The binder covers an acidic surface formed by strands, a helix and adjoining loops of its target, a regulator of ribonuclease activity B domain-containing protein from Paracoccaceae.

Target sequence: MAHDFEAQRRETFDSFDEMKKAGATLPQTSVVEFYLLAESEEANWKACEKALHAKGYATERDAEEDTLIVTTKTALRISPEVLWEEERKVSEIGVAYDFLPDGWEFGFD

Starting binder, a nanobody: EVQLVESGGGVVQPGGSLRLSCAASGFRRSRAPMYWYRQAAGIERELIATINRRGGTYYVDSVKGRFTISRDNSENTMYLQMNSLRAEDTGLYYCARKHKGSSPEIYWGQGTLVTVSS

Structure prediction before any mutation:
């Protein structure tokens, strides 16, 4: 099944809108974590990690949740446009190695 | 099916304490960010505390130093310890969590009522 990047983009923009409506205070900049789910045995962890590292991302495996955590090495300006551009890059790599993009988080201390 | 269930609300005198719980079930990731909101009569629901995946916490000024958010990932439960309660803390308390994936959906519990009065 082909991944619907346009739907994903809308979801990211809507998430920012919902955070603002809920009264969340957004940081101006933050390191961002992106989540890639291994929904099947077809997910190629090593190849995906290698491709992500080559693009400058750090990775961490959470085997309990079958999740590859992808982290920006530097803080990003937090906006839906910047977040989506980065999310798209990570998601294109993840999908190529049979991972399912599963959202993002920022605001870590 | 995903579910958030708050408990622990009740009636308490000013200066008292309550501990709220939020049991989460059906979510793929147990460590997603979670939130406490409250809503007083006639006022918009307001965020009061958050805990992120890495255990980092945020509090609004009105509860900082009095409320503590925490969670137990092994039990999929989040807590809000509320100390030094004041009349203005009266309201309906909701836990909330974002859906897995890039969905904008926020899942809400049913709320638990906290009443602070003499």
């Amino acid at each position: 099944m082909a991944h619907d990047f346009e739907a994903q983009r809308r979801e990211t923009f809507d998430s920012f809108d919902e955070m603002k409506k809920a009264g969340a205070t957004l940081p101006q900049t933050s390191v961002v974590e992106f989540y890639l789910l291994a929904e099947s045995e077809e997910a190629n962890w090593k190849a995906c990690e290698k491709a992500l590292h080559a693009k400058g991302y750090a990775t961490e495996r959470d085997a309990e949740e079958d999740t590859l955590i992808v982290t920006t090495k530097t803080a990003l300006r937090i906006s839906p446009e910047v977040l989506w551009e980065e999310e798209r890059k990570v998601s294109e790599i993840g999908v190529a190695y049979d991972f399912l993009p599963d959202g993002w988080e920022f605001g870590f201390d | 099916e995903v579910q958030l269930v708050e408990s622990g609300g009740g009636v308490v005198q000013p200066g008292g304490s309550l501990r709220l719980s939020c049991a989460a079930s059906g979510f793929r990731r147990s460590r997603a960010p979670m939130y406490w909101y409250r809503q007083a009569a006639g006022i918009e629901r307001e965020l009061i505390a958050t805990i992120n995946r890495r255990g980092g916490t945020y509090y609004v000024d009105s509860v900082k130093g009095r409320f503590t958010i925490s969670r137990d990932n092994s039990e999929n439960t989040m807590y809000l310890q509320m100390n030094s309660l004041r009349a203005e803390d009266t309201g309906l308390y909701y836990c909330a969590r974002k859906h897995k994936g890039s969905s904008p959906e926020i899942y809400w519990g049913q709320g638990t009522l906290v009443t602070v009065s003499s």

Numbering runs sequentially along each chain, without an antibody scheme. All structures and outcomes are computed from models of the interface, not measured. Each round makes swaps in the binder and compares the variant with the reference, the best design so far.

Round 1 swaps Ser30 to Lys in CDR1 and Thr57 to Ser in CDR2. Ser30 hydrogen-bonds to target Glu65 through backbone and side chain, while Thr57 has no stable contact. Predicted binding is about the same, and the reference stays. Lys30 keeps the backbone bond, suggesting that the serine hydroxyl is dispensable.

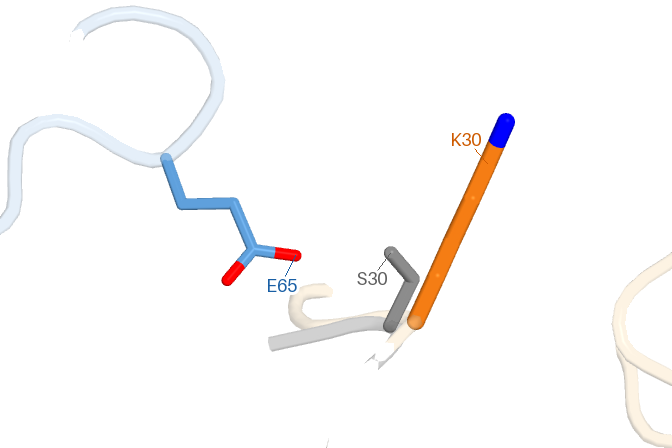
Ser30 to Lys beside target Glu65, with the old side chain gray, the new one orange and target residues blue. These views use one predicted model apiece and draw its polar contacts as dashes; some don't hold up in repeat predictions, and the text doesn't count them.

Round 2 changes Arg28 to Thr and Lys100 to Tyr. Arg28 forms a salt bridge with target Glu39, and Lys100, in CDR3, grazes target Asp102. The variant scores level and is not kept. Thr28 rests on target Leu37 and Tyr100 on target Glu11, Asp102 and Gly103, perhaps offsetting the lost bridge.

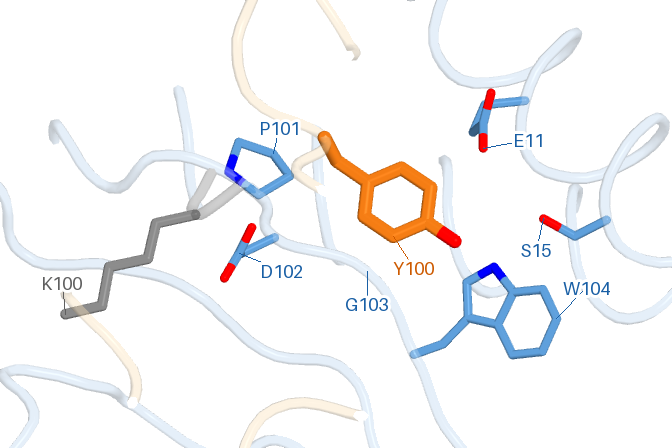
Lys100 to Tyr, overlaid near target Glu11, Asp102 and Gly103.

Round 3 swaps Arg29 to Lys and Ser102 to Ala. Arg29 lies against target Glu65 and pairs with target Asp102, while Ser102 skims target Gln8 and Glu11. Predicted binding holds steady, leaving the reference unchanged. Lys29 loses the salt bridge but retains the packing and positive charge, which may suffice.

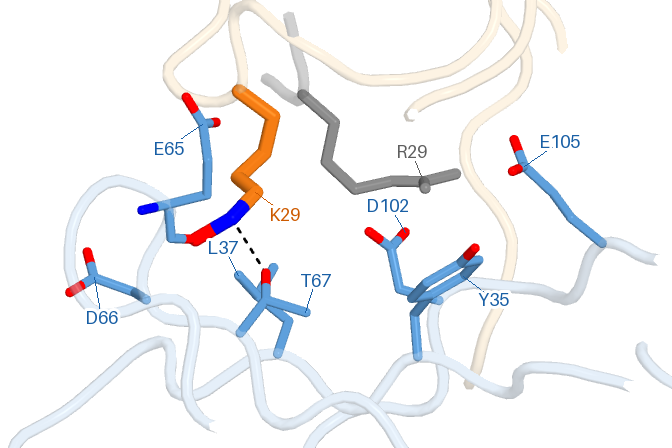
Arg29 to Lys near target Glu65 and Asp102.

Round 4 changes Arg54 to Lys and Ser103 to Lys. Arg54 bridges target Glu33 and Glu60, and Ser103 brushes target Glu11. The pair scores alongside the reference and is set aside. Lys54 holds only target Glu33, but a new bridge from binder Lys98 to target Glu18 may compensate.

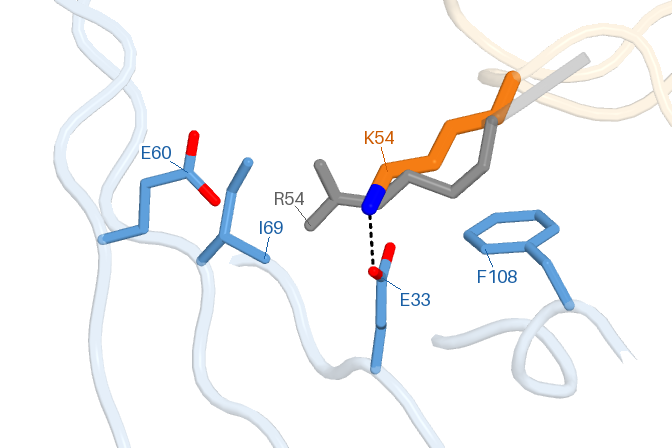
Arg54 to Lys near target Glu33 and Glu60.

Round 5 swaps Arg53 to Asp and Ile106 to Leu. Arg53 lies against target Tyr35 and Ile69 and pairs with target Asp62, whereas Ile106 has no lasting contact. The variant scores below the reference. It cannot be placed reliably on the target, plausibly because the acidic strands repel the new carboxylate.

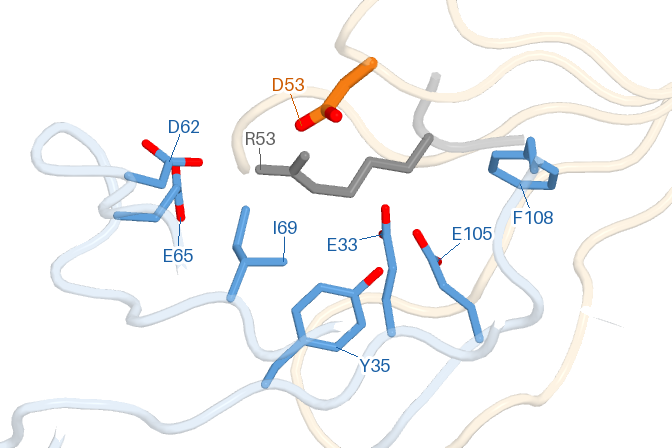
Arg53 to Asp near target Tyr35, Asp62 and Ile69.

Round 6 combines Ser30 to Lys with His99 to Asp. Ser30 hydrogen-bonds to target Glu65, and His99 has no regular partner. Predicted binding is stronger, and both swaps enter the reference. Lys30 keeps only the backbone bond and Asp99 finds no partner, so the contacts do not explain the gain.

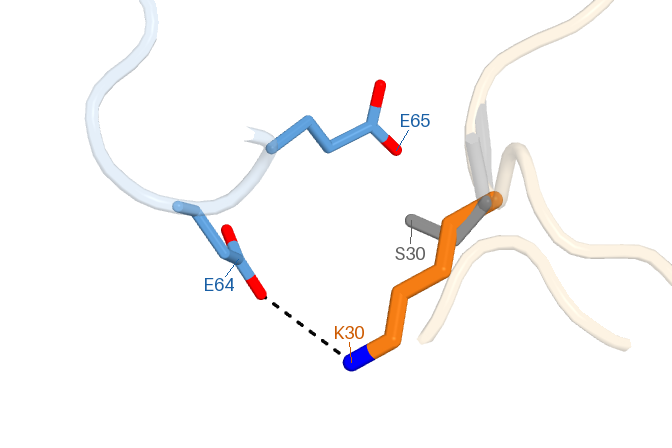
Ser30 to Lys near target Glu64 and Glu65.

Round 7 changes Arg54 to Ile and Pro104 to Leu. Arg54 bridges target Glu33 and Glu60 and meets target Phe108, while Pro104 rests on target Glu11. The swaps are predicted to impair binding. Ile54 makes no stable contact and Leu104 only a faint one. Since lysine was tolerated at 54, lost charge is a likely contributor.

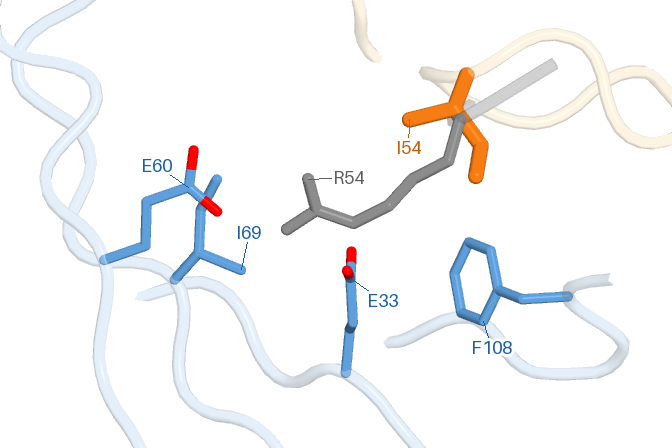
Arg54 to Ile near target Glu33, Glu60 and Phe108.

Round 8 swaps Asn52 to Tyr and Ser102 to Arg. Asn52 grazes target Phe108, and Ser102 has no consistent contact here. Predicted binding hardly moves, and neither swap is kept. Tyr52 meets target Glu105 and Arg102 reaches target Met1, apparently with little net benefit.

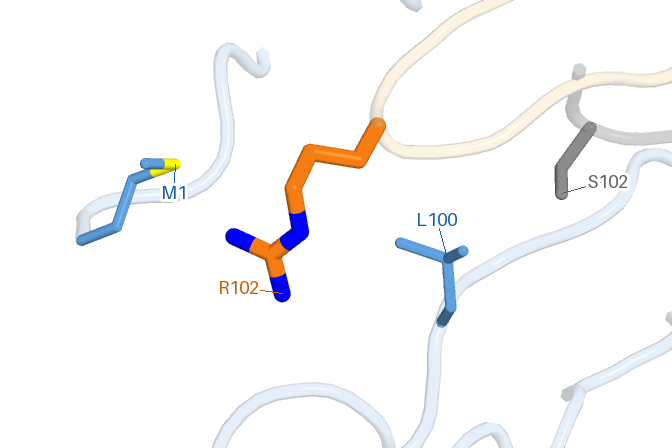
Ser102 to Arg, overlaid near target Met1 and Leu100.

Round 9 changes Lys100 to Arg, where the lysine forms a salt bridge with target Glu11. The variant scores on a par with the reference, which stays. Arg100 preserves the bridge and adds a backbone hydrogen bond to target Asp102, so either cation seems to serve.

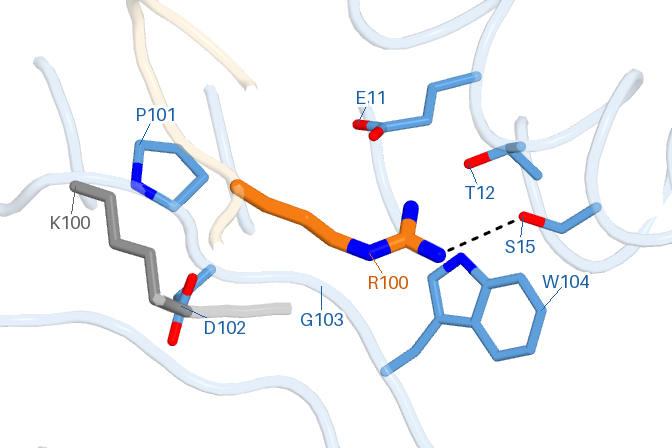
Lys100 to Arg, overlaid near target Glu11 and Asp102.

Round 10 tests Ile106 to Leu alone, at a CDR3 position without stable target contact. It scores above the reference and is carried forward. Leu106 also lacks a partner, but binder Ser102 now hydrogen-bonds to target Glu11 and binder Pro104 meets target Ser15. The differently branched side chain may help the loop settle against the helix.

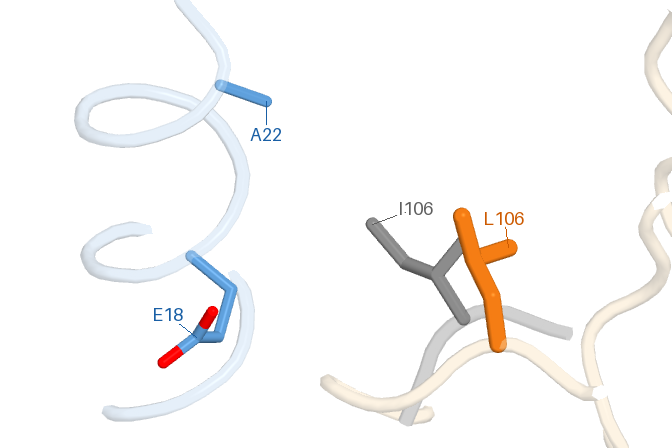
Ile106 to Leu with target Glu18 and Ala22.

Round 11 swaps Gly101 to Thr and Pro104 to Arg. Gly101 skims target Ser15, Trp104 and Glu105, while Pro104 sits on target Asp14, Ser15 and Glu18. Predicted binding is far weaker. The binder shifts, Thr101 has no steady partner, Arg104 meets target Glu11, and binder Ser102 loses its hydrogen bonds to the helix. Glycine and proline both shape backbones, so either swap could distort the loop.

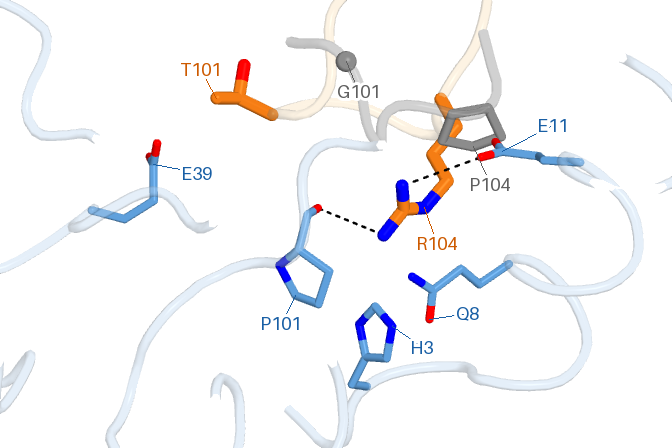
Gly101 to Thr and Pro104 to Arg, overlaid near target Gln8 and Glu11.

Round 12 changes Arg29 to Ile and Asn52 to Tyr. Arg29 pairs with target Asp102, and Asn52 lightly touches target Glu105, Gly107 and Phe108. The variant scores far below the reference, with no dependable binding geometry. Tyr52 and Lys29 were each tolerated earlier, which points tentatively to the loss of charge at 29.

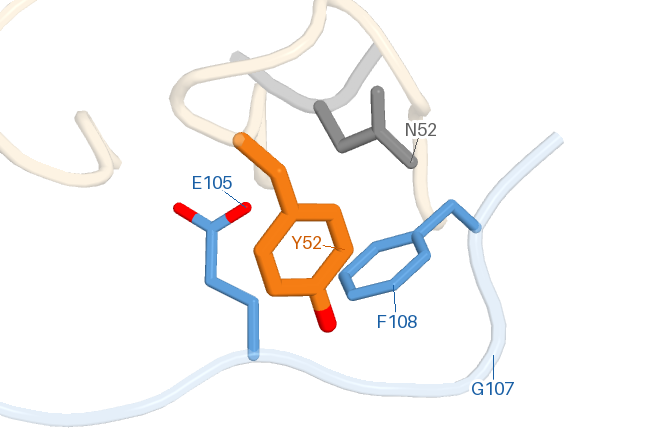
Asn52 to Tyr near target Glu105, Gly107 and Phe108.

Round 13 swaps Arg28 to Val, where the arginine now has no persistent contact. The swap is predicted to impair binding greatly. Val28 just reaches target Glu65, and binder Pro104 loses target Ser15. These small changes leave the drop unexplained, especially as threonine was tolerated in round 2.

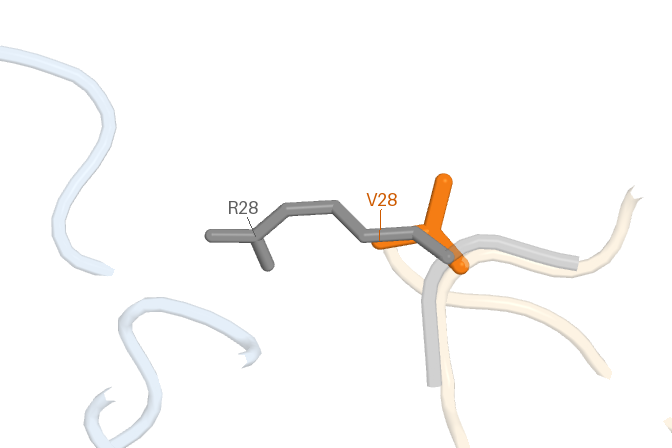
Arg28 to Val, overlaid, with no target residue near enough to draw.

Round 14 changes Arg31 to His and Thr57 to Ser. Arg31 forms salt bridges with target Asp62, Glu64 and Glu65, while Thr57 has no stable contact. Predicted binding is far stronger, and both swaps join the reference. His31 only grazes target Asp62 and Glu105, but binder Arg53 gains a hydrogen bond to target Tyr35, and binder Tyr58 one to the backbone of target Gly107. Giving up the bridges may let CDR2 seat better, though neither swap is tested alone.

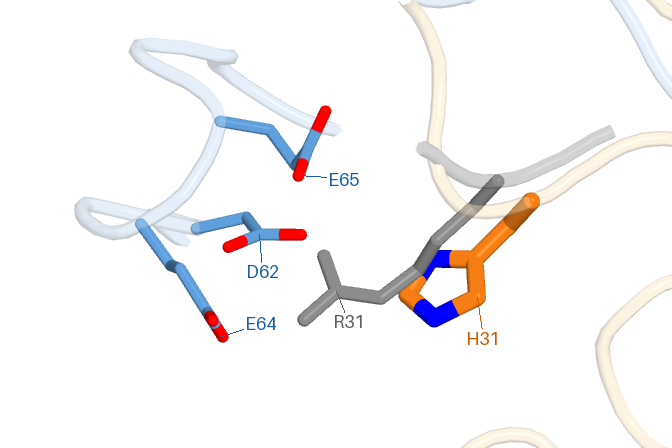
Arg31 to His near target Asp62, Glu64 and Glu65.

Round 15 swaps Gly101 to Arg, where the glycine brushes target Ser15, Trp104 and Glu105. The variant scores far below the reference. Arg101 bridges target Glu65 and Asp102, but binder Leu47, Asn52 and Arg53 lose interactions with target Ala24, Gly107 and Glu105, respectively. Accommodating the bulk probably costs more than the bridges return.

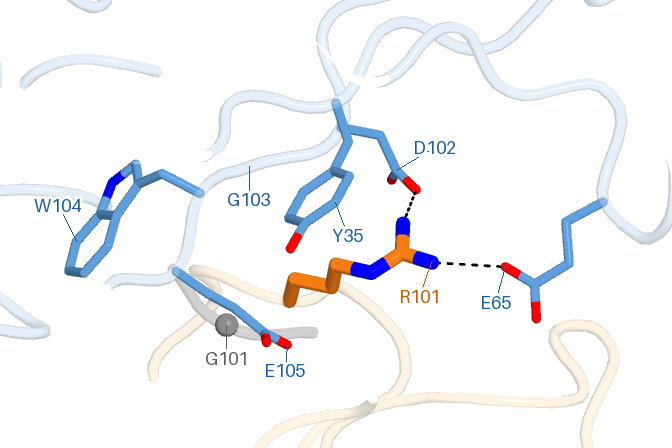
Gly101 to Arg near target Tyr35, Glu65 and Asp102.

Round 16 changes Lys100 to Tyr and Ser102 to Arg. Lys100 bridges target Glu11 and Asp102, and Ser102 hydrogen-bonds to target Glu11 and Ser15. Predicted binding is much weaker. The binder moves, leaving Tyr100 against target Asp102 and Arg102 without a partner. Each swap was tolerated earlier, perhaps because these polar contacts had not yet formed.

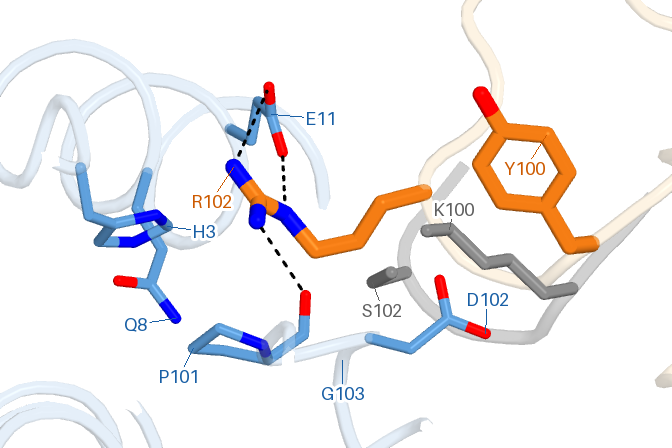
Lys100 to Tyr and Ser102 to Arg, overlaid near target Glu11 and Asp102.

Round 17 swaps Arg28 to Gln and Tyr59 to Trp. Arg28 skims target Leu37 and Glu65, and Tyr59 grazes target Thr25. The pair is predicted to impair binding severely. Trp59 gains a main-chain hydrogen bond with target Thr25, but binder Arg53 trades its bonds to target Tyr35 and Glu105 for a bridge to target Asp62, possibly a poorer arrangement.

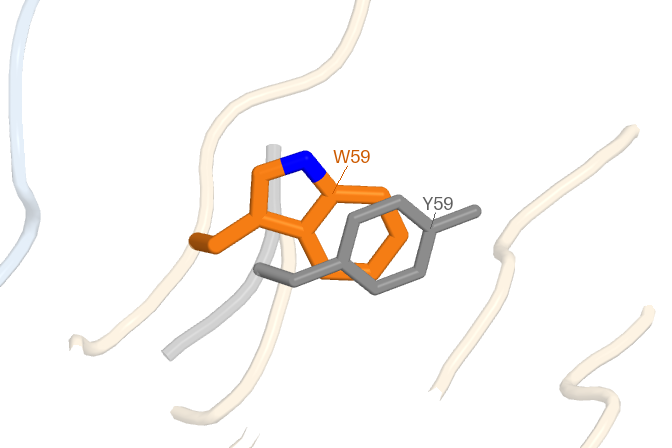
Tyr59 to Trp, with no target residue close enough to show.

Round 18 changes Gly101 to Val, again where the glycine lightly touches target Ser15, Trp104 and Glu105. The variant scores far below the reference and has no reliable placement. Together with the threonine and arginine variants, this suggests that the position needs glycine's small size or backbone freedom.

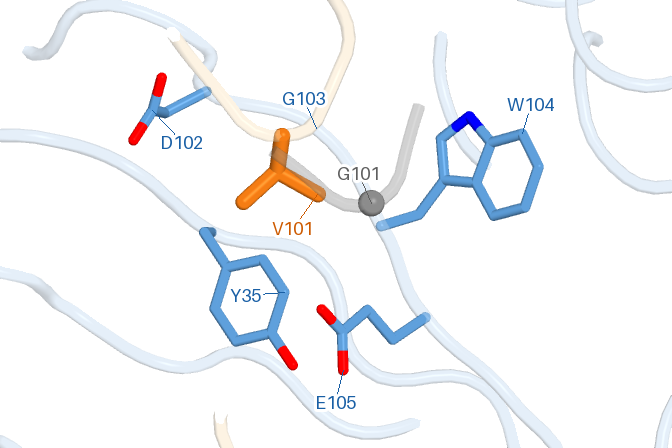
Gly101 to Val near target Trp104 and Glu105.

Round 19 swaps Asn52 to Ser and Arg53 to Gly. Asn52 hydrogen-bonds to the backbone of target Phe106 and Gly107, while Arg53 engages target Tyr35 and Glu105. Predicted binding is far weaker. Ser52 holds only target Gly107, Gly53 keeps just a backbone bond to target Glu105, and binder Tyr58 loses target Gly107. The shorter residues probably cannot sustain the CDR2 network.

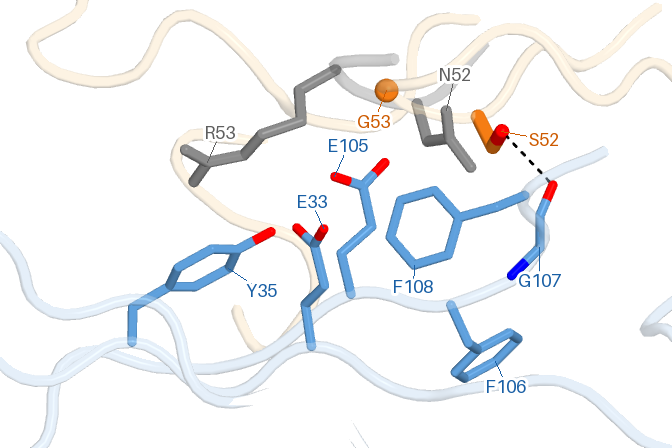
Asn52 to Ser and Arg53 to Gly near target Tyr35, Glu105 and Gly107.

The best design is the round 14 variant, which scores far above the start and has a confidently predicted interface. It carries Ser30 to Lys, Arg31 to His, Thr57 to Ser, His99 to Asp and Ile106 to Leu.

Final sequence: EVQLVESGGGVVQPGGSLRLSCAASGFRRKHAPMYWYRQAAGIERELIATINRRGGSYYVDSVKGRFTISRDNSENTMYLQMNSLRAEDTGLYYCARKDKGSSPELYWGQGTLVTVSS

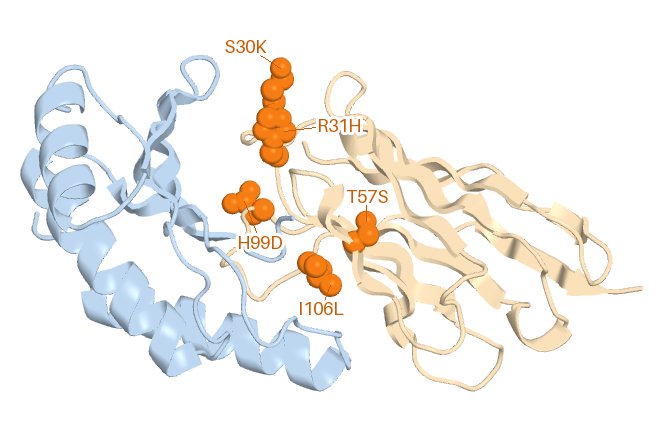
The final complex, with the target pale blue, the binder pale orange and side chains that differ from the start as orange spheres.

The predictions favor a binder with well-placed positive charges: Arg29 at target Asp102, Lys30 at target Glu64, Arg53 at target Glu105 and Tyr35, Arg54 at target Glu33 and Glu60, and Lys100 at target Glu11 and Asp102. Lysine and arginine appear interchangeable at 29, 54 and 100 in the backgrounds tested. Binder Asn52 and Tyr58 supply hydrogen bonds to the backbone around target Gly107, while binder Pro33 and framework Leu47 add packing. Along the target helix, the models prefer a compact CDR3 with Gly101, a small polar Ser102 and Pro104, supported indirectly by Leu106.

The predictions disfavor any tested side chain at binder position 101, and valine at 28. Paired swaps also argue against removing the charge at 29, 53 or 54, and against bulky replacements at 100 and 102 once their polar contacts form. Extra salt bridges are not enough: variants with arginine at 31 or 101 make them yet score far below the best design, so a charge seems useful only where the rest of the interface stays seated.